# Substitutions in a nanobody against the phosphate regulon transcriptional regulatory protein PhoB

Target, PhoB from Blautia producta (possibly a single domain): MTVYVKERKVMKGEEELILKPMEFDCLMLFIKNKNIALTREQILNELWGIQFEGETRTVDVHVARIRKKLGWQEMIRTVPRIGYRLEAEK

Starting nanobody, numbered sequentially along the chain: QVQLQESGGGLVQAGGSLRLSCAASGNTDSIFWMGWYRQAPGKEREFVAAIFISGRTRYADSVKGRFTISRDNAKNTVYLQMNSLKPEDTAVYYCASGSGKYWGQGTQVTVSS

Backbone model:
Amino acid sequence: MTVYVKERKVMKGEEELILKPMEFDCLMLFIKNKNIALTREQILNELWGIQFEGETRTVDVHVARIRKKLGWQEMIRTVPRIGYRLEAEK
Amino acid sequence: QVQLQESGGGLVQAGGSLRLSCAASGNTDSIFWMGWYRQAPGKEREFVAAIFISGRTRYADSVKGRFTISRDNAKNTVYLQMNSLKPEDTAVYYCASGSGKYWGQGTQVTVSS
Repeated sequence: MTVYVKERKVMKGEEELILKPMEFDCLMLFIKNKNIALTREQILNELWGIQFEGETRTVDVHVARIRKKLGWQEMIRTVPRIGYRLEAEK
Repeated sequence: QVQLQESGGGLVQAGGSLRLSCAASGNTDSIFWMGWYRQAPGKEREFVAAIFISGRTRYADSVKGRFTISRDNAKNTVYLQMNSLKPEDTAVYYCASGSGKYWGQGTQVTVSS
């Protein structure tokens, strides 16, 4: 899988995967923090900004969408009581 | 560590326009969003606008349609174009980034009637 940041394009082989802007932001957050557990609050703050009054369960919805679109059910792991972690080789 | 520097504030008549700038320096690779908040005397600091790594933007309802946030990635700079200014837009405007860890010093915007 290849990510073209300037173009906001994600390629899986020759197929372009279409991500909404929020989903792209979420993907980039995990990629830049691979193998590091991110709390739901950290994810919420980085994707919506401070003083956002949304619920942290919104994070769960977006992670589920990314898992499905990328087929990464086994790569983005739920870390119980903490949040989520992208588990990837370097 | 990220440093944020605002500029472009000033005095303007109601109905007028200003453009604010915020230049980021330091470890800017860790920035996922940059944005603007404002604080009027006697009020709590409130959200104005933000731009995220995808180019996605958010605006407070009170400024939607009048303010536009944009970004120049080559300069690590975001801009806030403020049009159709009203006296209630009078505040100190702060640039913010990094889950609210980094704040600028603020730039005064005063809108006279």

All structures and all gains or losses described here were computed, not measured.

## Design 1: W33V/S99Y

W33V/S99Y was strongly disfavored by the calculation. In the starting nanobody, W33 in CDR1 lay against target E46, G49 and I50 and hydrogen-bonded to the backbone of target N45, while S99 in CDR3 hydrogen-bonded to target E46. Valine lacks the indole's breadth and donor, and tyrosine is much larger than serine. Either could explain why the variant had no reliable pose.

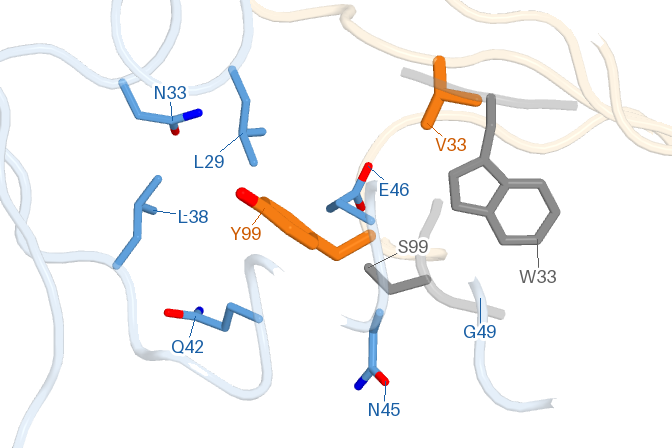
W33V/S99Y near target N45, E46 and G49, with old side chains in gray, new ones in orange and target residues in blue. In every panel, a dashed line is a polar contact in that particular model; the text follows the consensus of the predictions, so the two can differ.

## Design 2: S54V/G100P

S54V/G100P was predicted to weaken binding greatly. S54 in CDR2 had touched target P21 and hydrogen-bonded to target D25 through both backbone and side chain, whereas G100 in CDR3 only grazed target I50. The complex could not be modelled with confidence, perhaps because valine offers the carboxylate no hydroxyl or because proline constrains the loop.

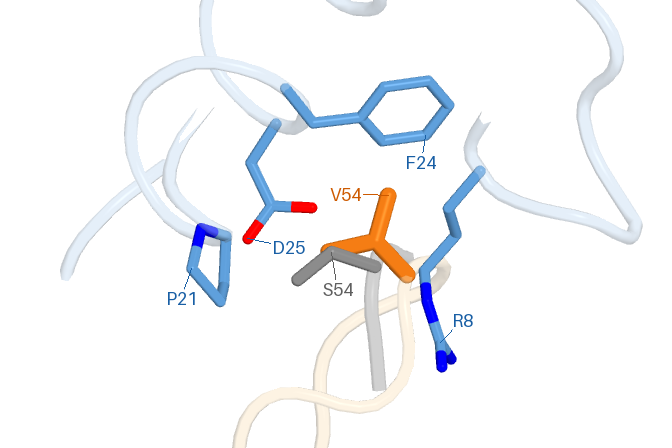
S54V laid onto the earlier pose, near target P21 and D25.

## Design 3: F32D/G98S

F32D/G98S underperformed badly in silico. F32 in CDR1 had rested on target M28, L29 and E46, and G98 in CDR3 lightly touched that same glutamate. No dependable pose emerged. Aspartate plausibly suits this partly hydrophobic, partly acidic patch poorly, although its effect was not separated from that of G98S.

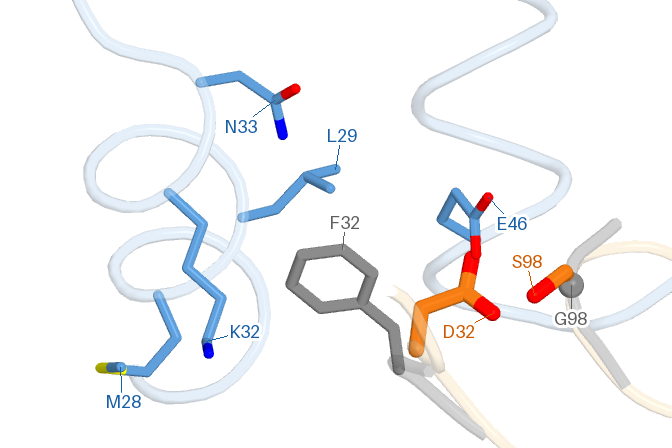
F32D/G98S laid onto the earlier pose, near target M28, L29 and E46.

## Design 4: F52M/R56I

The CDR2 pair F52M/R56I was computed to be highly unfavorable. Binder F52 had leaned on target L47 and W48. R56 had lain along target P21 and M22, forming a salt bridge with target D25 and a hydrogen bond to the backbone of target L47. Isoleucine can make neither polar interaction, and methionine has no flat ring, so the uncertain placement had more than one possible cause.

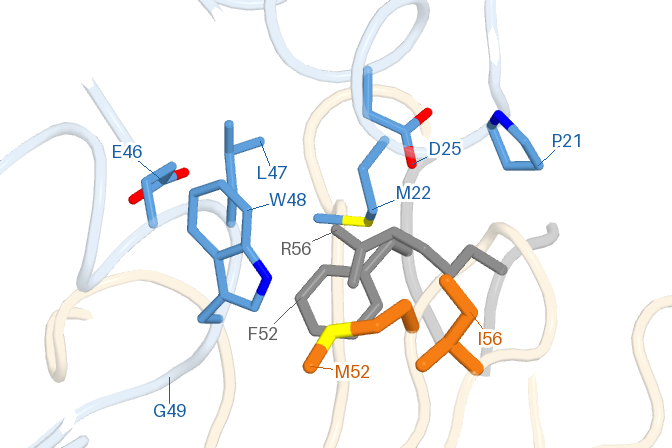
F52M/R56I near target M22, D25, L47 and W48.

## Design 5: I53L/R58K

The calculation disfavored I53L/R58K, also in CDR2. I53 had contacted target M28 and K32, while R58 lay against target W48 and hydrogen-bonded to its backbone. Both substitutions were conservative, yet the pose became unreliable. Lysine keeps the charge but may be a poor stand-in for arginine's longer reach and flat guanidinium.

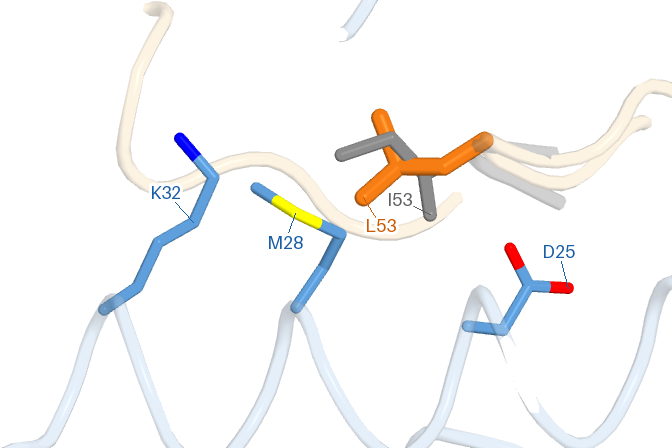
I53L near target D25, M28 and K32.

## Design 6: R56H/S99I

R56H/S99I was predicted to be very harmful. Histidine is shorter than arginine and mostly uncharged, so it probably could not preserve the salt bridge to target D25. Isoleucine removed the hydroxyl that had bonded to target E46. With no trustworthy pose, the starting nanobody remained the running best.

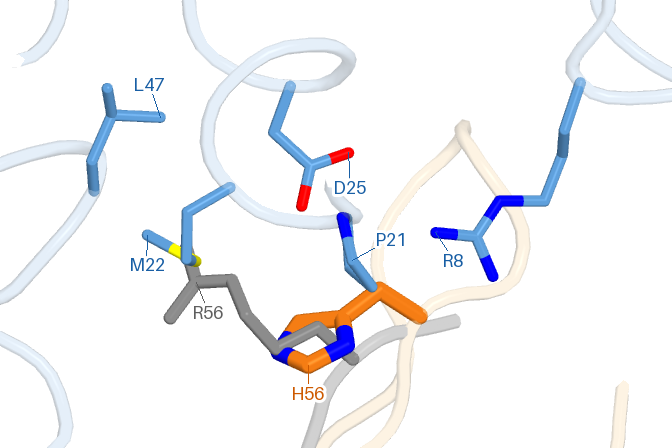
R56H near target P21, M22, D25 and L47.

## Design 7: I53L/K101S

I53L/K101S outperformed the starting nanobody in silico and became the running best. L53 kept the hydrophobic contact with target M28 but no longer touched target K32. In CDR3, K101 had made no consistent contact, whereas S101 brushed target I50. These small shifts did not clearly explain the gain. Since leucine was acceptable here, R58K became the likelier liability in design 5.

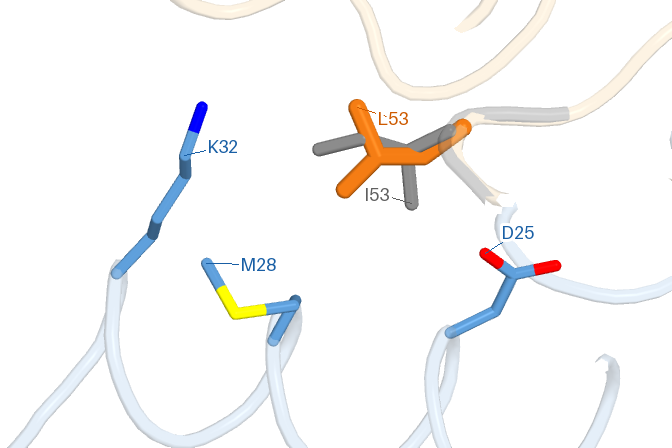
I53L beside target M28, with D25 and K32 nearby.

## Design 8: F52L/G98F

Against the new running best, F52L/G98F was predicted to weaken binding sharply and gave no credible pose. Leucine kept binder position 52 hydrophobic but gave up the ring that had met target L47 and W48. Phenylalanine may also have been too bulky where glycine had skimmed target E46.

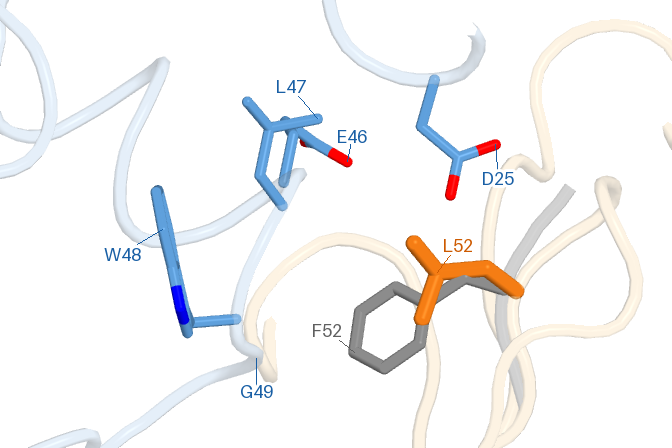
F52L laid onto the earlier pose, near target L47 and W48.

## Design 9: F52S/R58G

F52S/R58G was heavily disfavored by the calculation. Binder F52 had covered target L47 and W48, while R58 lay against target W48 and F52 and bonded to the W48 backbone. Serine and glycine removed most of this side-chain surface, which probably explains why the nanobody could not be placed reliably.

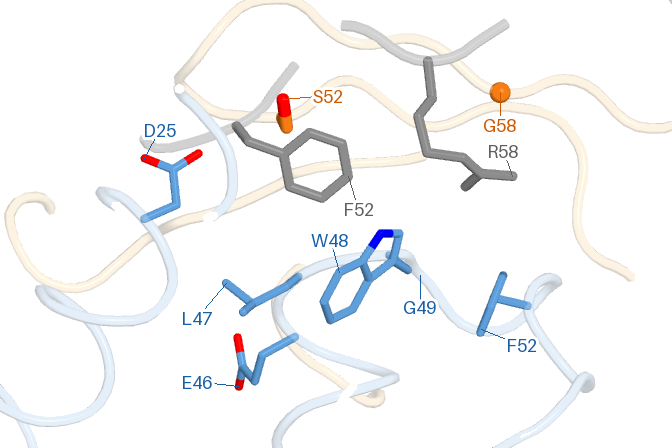
F52S/R58G near target L47, W48 and F52.

## Design 10: F32M/S101T

F32M/S101T was predicted to be helpful and was carried forward as the running best. F32 had been touching target M28, L29 and K32, whereas M32 reached target D25, L29, K32 and E46. T101 settled against target I50, which serine had only brushed, and framework R45 gained a backbone hydrogen bond to target Q51. Flexible methionine may fit the mixed surface better, and threonine's methyl group suits an isoleucine neighbor, but neither substitution was tested alone.

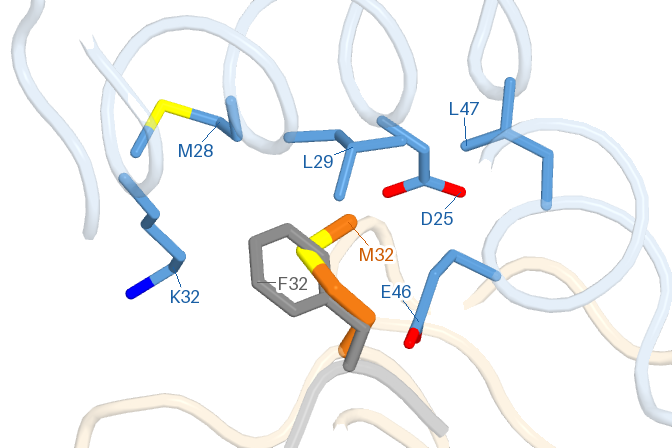
F32M near target D25, L29, K32 and E46.

## Design 11: D29S/M32F

D29S/M32F fell far short of the running best in silico. S29 in CDR1 retained the backbone hydrogen bond to target K32, though it lacked aspartate's favorable charge near that lysine. F32 returned to target M28, L29 and K32, giving up methionine's contacts with target D25 and E46. Framework F47 gained a backbone hydrogen bond to target Q51, but T101 lost its contact with target I50.

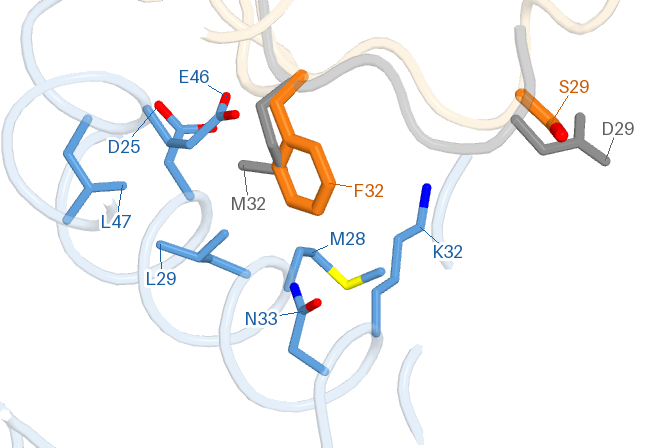
D29S/M32F near target M28, L29 and K32.

## Design 12: S54N/R58Y

S54N/R58Y was computed to be very unfavorable, and its pose was uncertain. In the running best, S54 hydrogen-bonded to target R8 and D25 through its backbone, and also to the D25 side chain and the backbone of target P21. Asparagine is polar but may be too large for this network. Tyrosine, meanwhile, was unlikely to reproduce arginine's bond to the backbone of target W48.

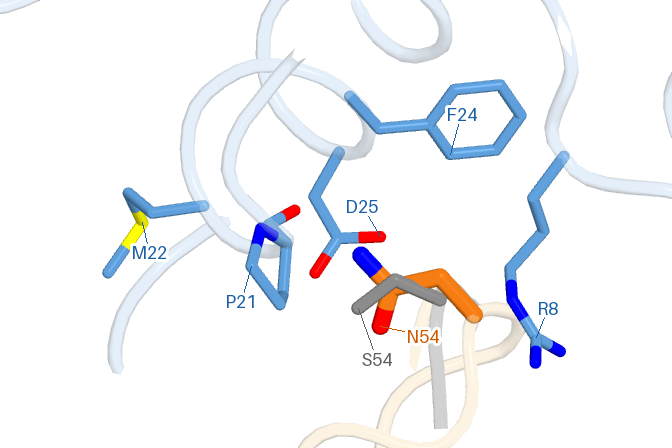
S54N laid onto the earlier pose, near target R8, P21 and D25.

## Design 13: F52V/S99K

The calculation strongly disfavored F52V/S99K and found no convincing pose. Valine offers target L47 and W48 much less surface than phenylalanine. Lysine might seem a good partner for target E46, but S99 had bonded to it through both backbone and hydroxyl, a close arrangement that a long side chain may disrupt.

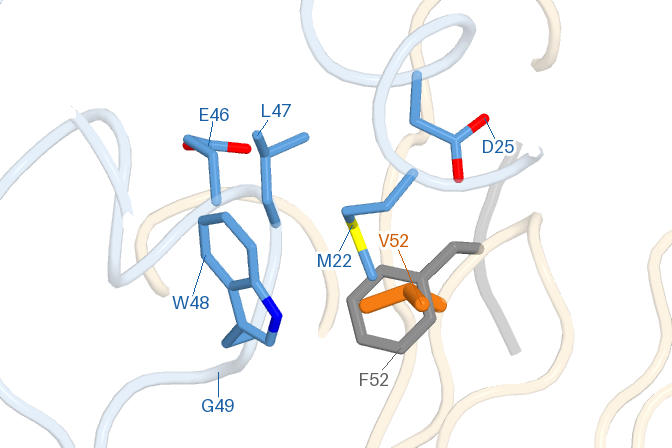
F52V near target L47 and W48.

## Design 14: S30D/R56K

S30D/R56K was predicted to be markedly harmful. S30 in CDR1 had made only glancing contact with target K32, and an unreliable pose left it unknown whether aspartate could pair with that lysine. K56 preserved the positive charge, but its amine may not bridge target D25 and the backbone of target L47 as a guanidinium did.

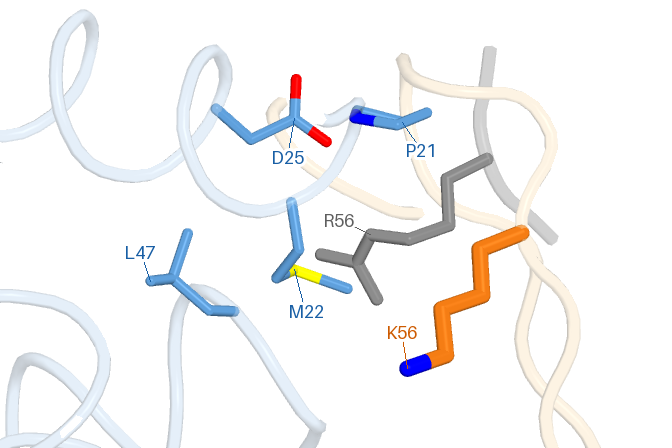
R56K near target M22, D25 and L47.

## Design 15: W33F/G98S

W33F/G98S underperformed the running best in silico. F33 still lay against target E46, G49 and I50 but, lacking the indole NH, lost the hydrogen bond to the backbone of target N45. S98 lightly touched target E46 and I50. The bond from binder R45 to target Q51 and the contact of T101 with target I50 also disappeared. An aromatic ring thus seemed to preserve the local packing while doing only part of tryptophan's job.

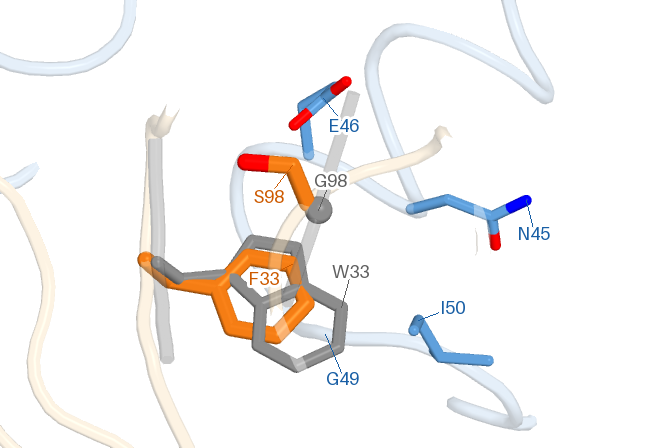
W33F/G98S near target N45, E46, G49 and I50.

## Design 16: M32F/S99N

M32F/S99N was computed to be far less favorable than the running best. F32 actually touched more of the target than methionine had, adding M28 and L47. However, N99 kept only the backbone hydrogen bond to target E46. Binder W33 switched its hydrogen bond from target N45 to E46, and S54 lost its bond to the backbone of target P21. Broader packing apparently did not compensate for the rearranged polar contacts.

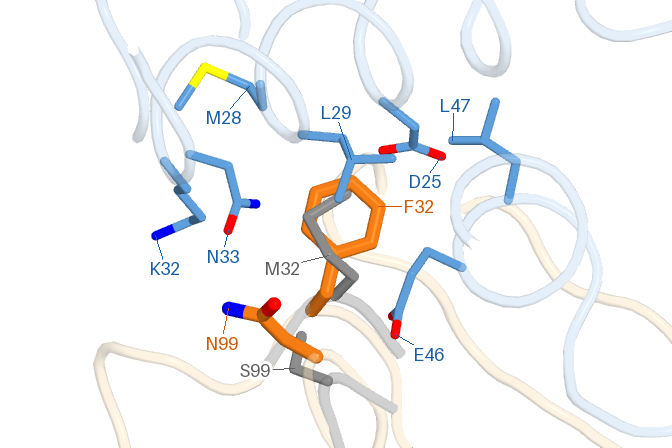
M32F/S99N near target M28, L29, E46 and L47.

## Design 17: W33N/T101L

W33N/T101L was predicted to weaken binding substantially. N33 hydrogen-bonded to the backbone and side chain of target E46, but tryptophan's packing and its bond to target N45 were gone. L101, though more hydrophobic than threonine, made no lasting contact with the target. L53 picked up target F24, while S99 lost its side-chain bond to target E46. The new hydrogen bonds seemed a poor exchange for the lost coverage of target I50.

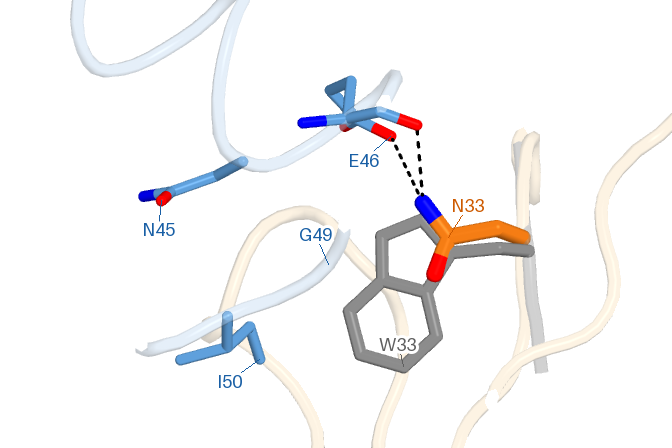
W33N near target N45, E46, G49 and I50.

## Design 18: M32D/S99M

M32D/S99M underperformed by a wide margin in silico. D32 formed a salt bridge with target K32, but it gave up methionine's packing and placed a negative charge close to target E46. M99 rested on that glutamate and kept the backbone bond, without a hydroxyl to donate. Binder D29 also lost its backbone bond to target K32. Repulsion and lost contacts probably outweighed the salt bridge.

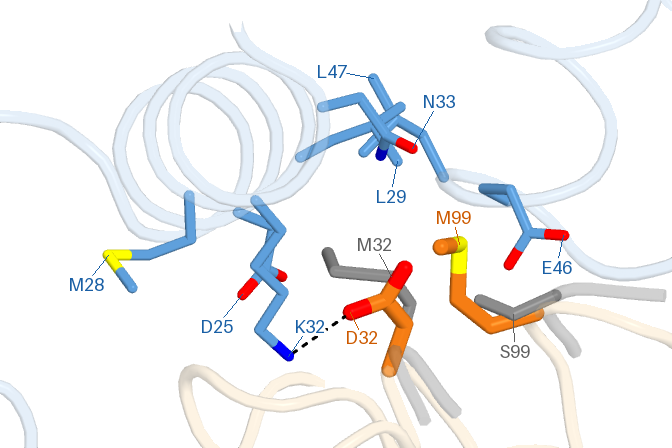
M32D/S99M near target L29, K32 and E46.

## The final design and what the target wants

Design 10 was the best overall, carrying F32M, I53L and K101T relative to the start. It was predicted to bind far more strongly than the starting nanobody, with a confidently modelled interface.

Final sequence: QVQLQESGGGLVQAGGSLRLSCAASGNTDSIMWMGWYRQAPGKEREFVAAIFLSGRTRYADSVKGRFTISRDNAKNTVYLQMNSLKPEDTAVYYCASGSGTYWGQGTQVTVSS

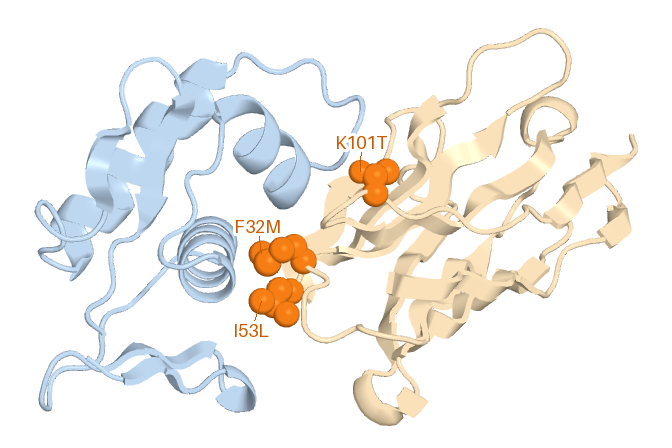
The whole final complex, with the target in pale blue, the binder in pale orange and side chains that differ from the start as orange spheres.

Because substitutions came in pairs, preferences at single positions remain inferences. In CDR2, the predictions favor a small hydroxyl at 54 and an arginine at 56 around target D25, with phenylalanine at 52 and arginine at 58 against target W48. Leucine at 53 suits target M28. In CDR1, they favor flexible, uncharged methionine at 32 and tryptophan at 33, which both packs and donates a hydrogen bond, with D29 kept near target K32.

In CDR3, the predictions favor serine at 99 for target E46, glycines at 98 and 100, and threonine at 101. That threonine joins framework Y37 and W103 against target I50, while binder R45 bonds to target Q51. The calculations argue against an acid at 32, anything larger than serine at 54 or 99, loss of the rings at 33 or 52, and replacing arginine at 56 or 58, even with lysine.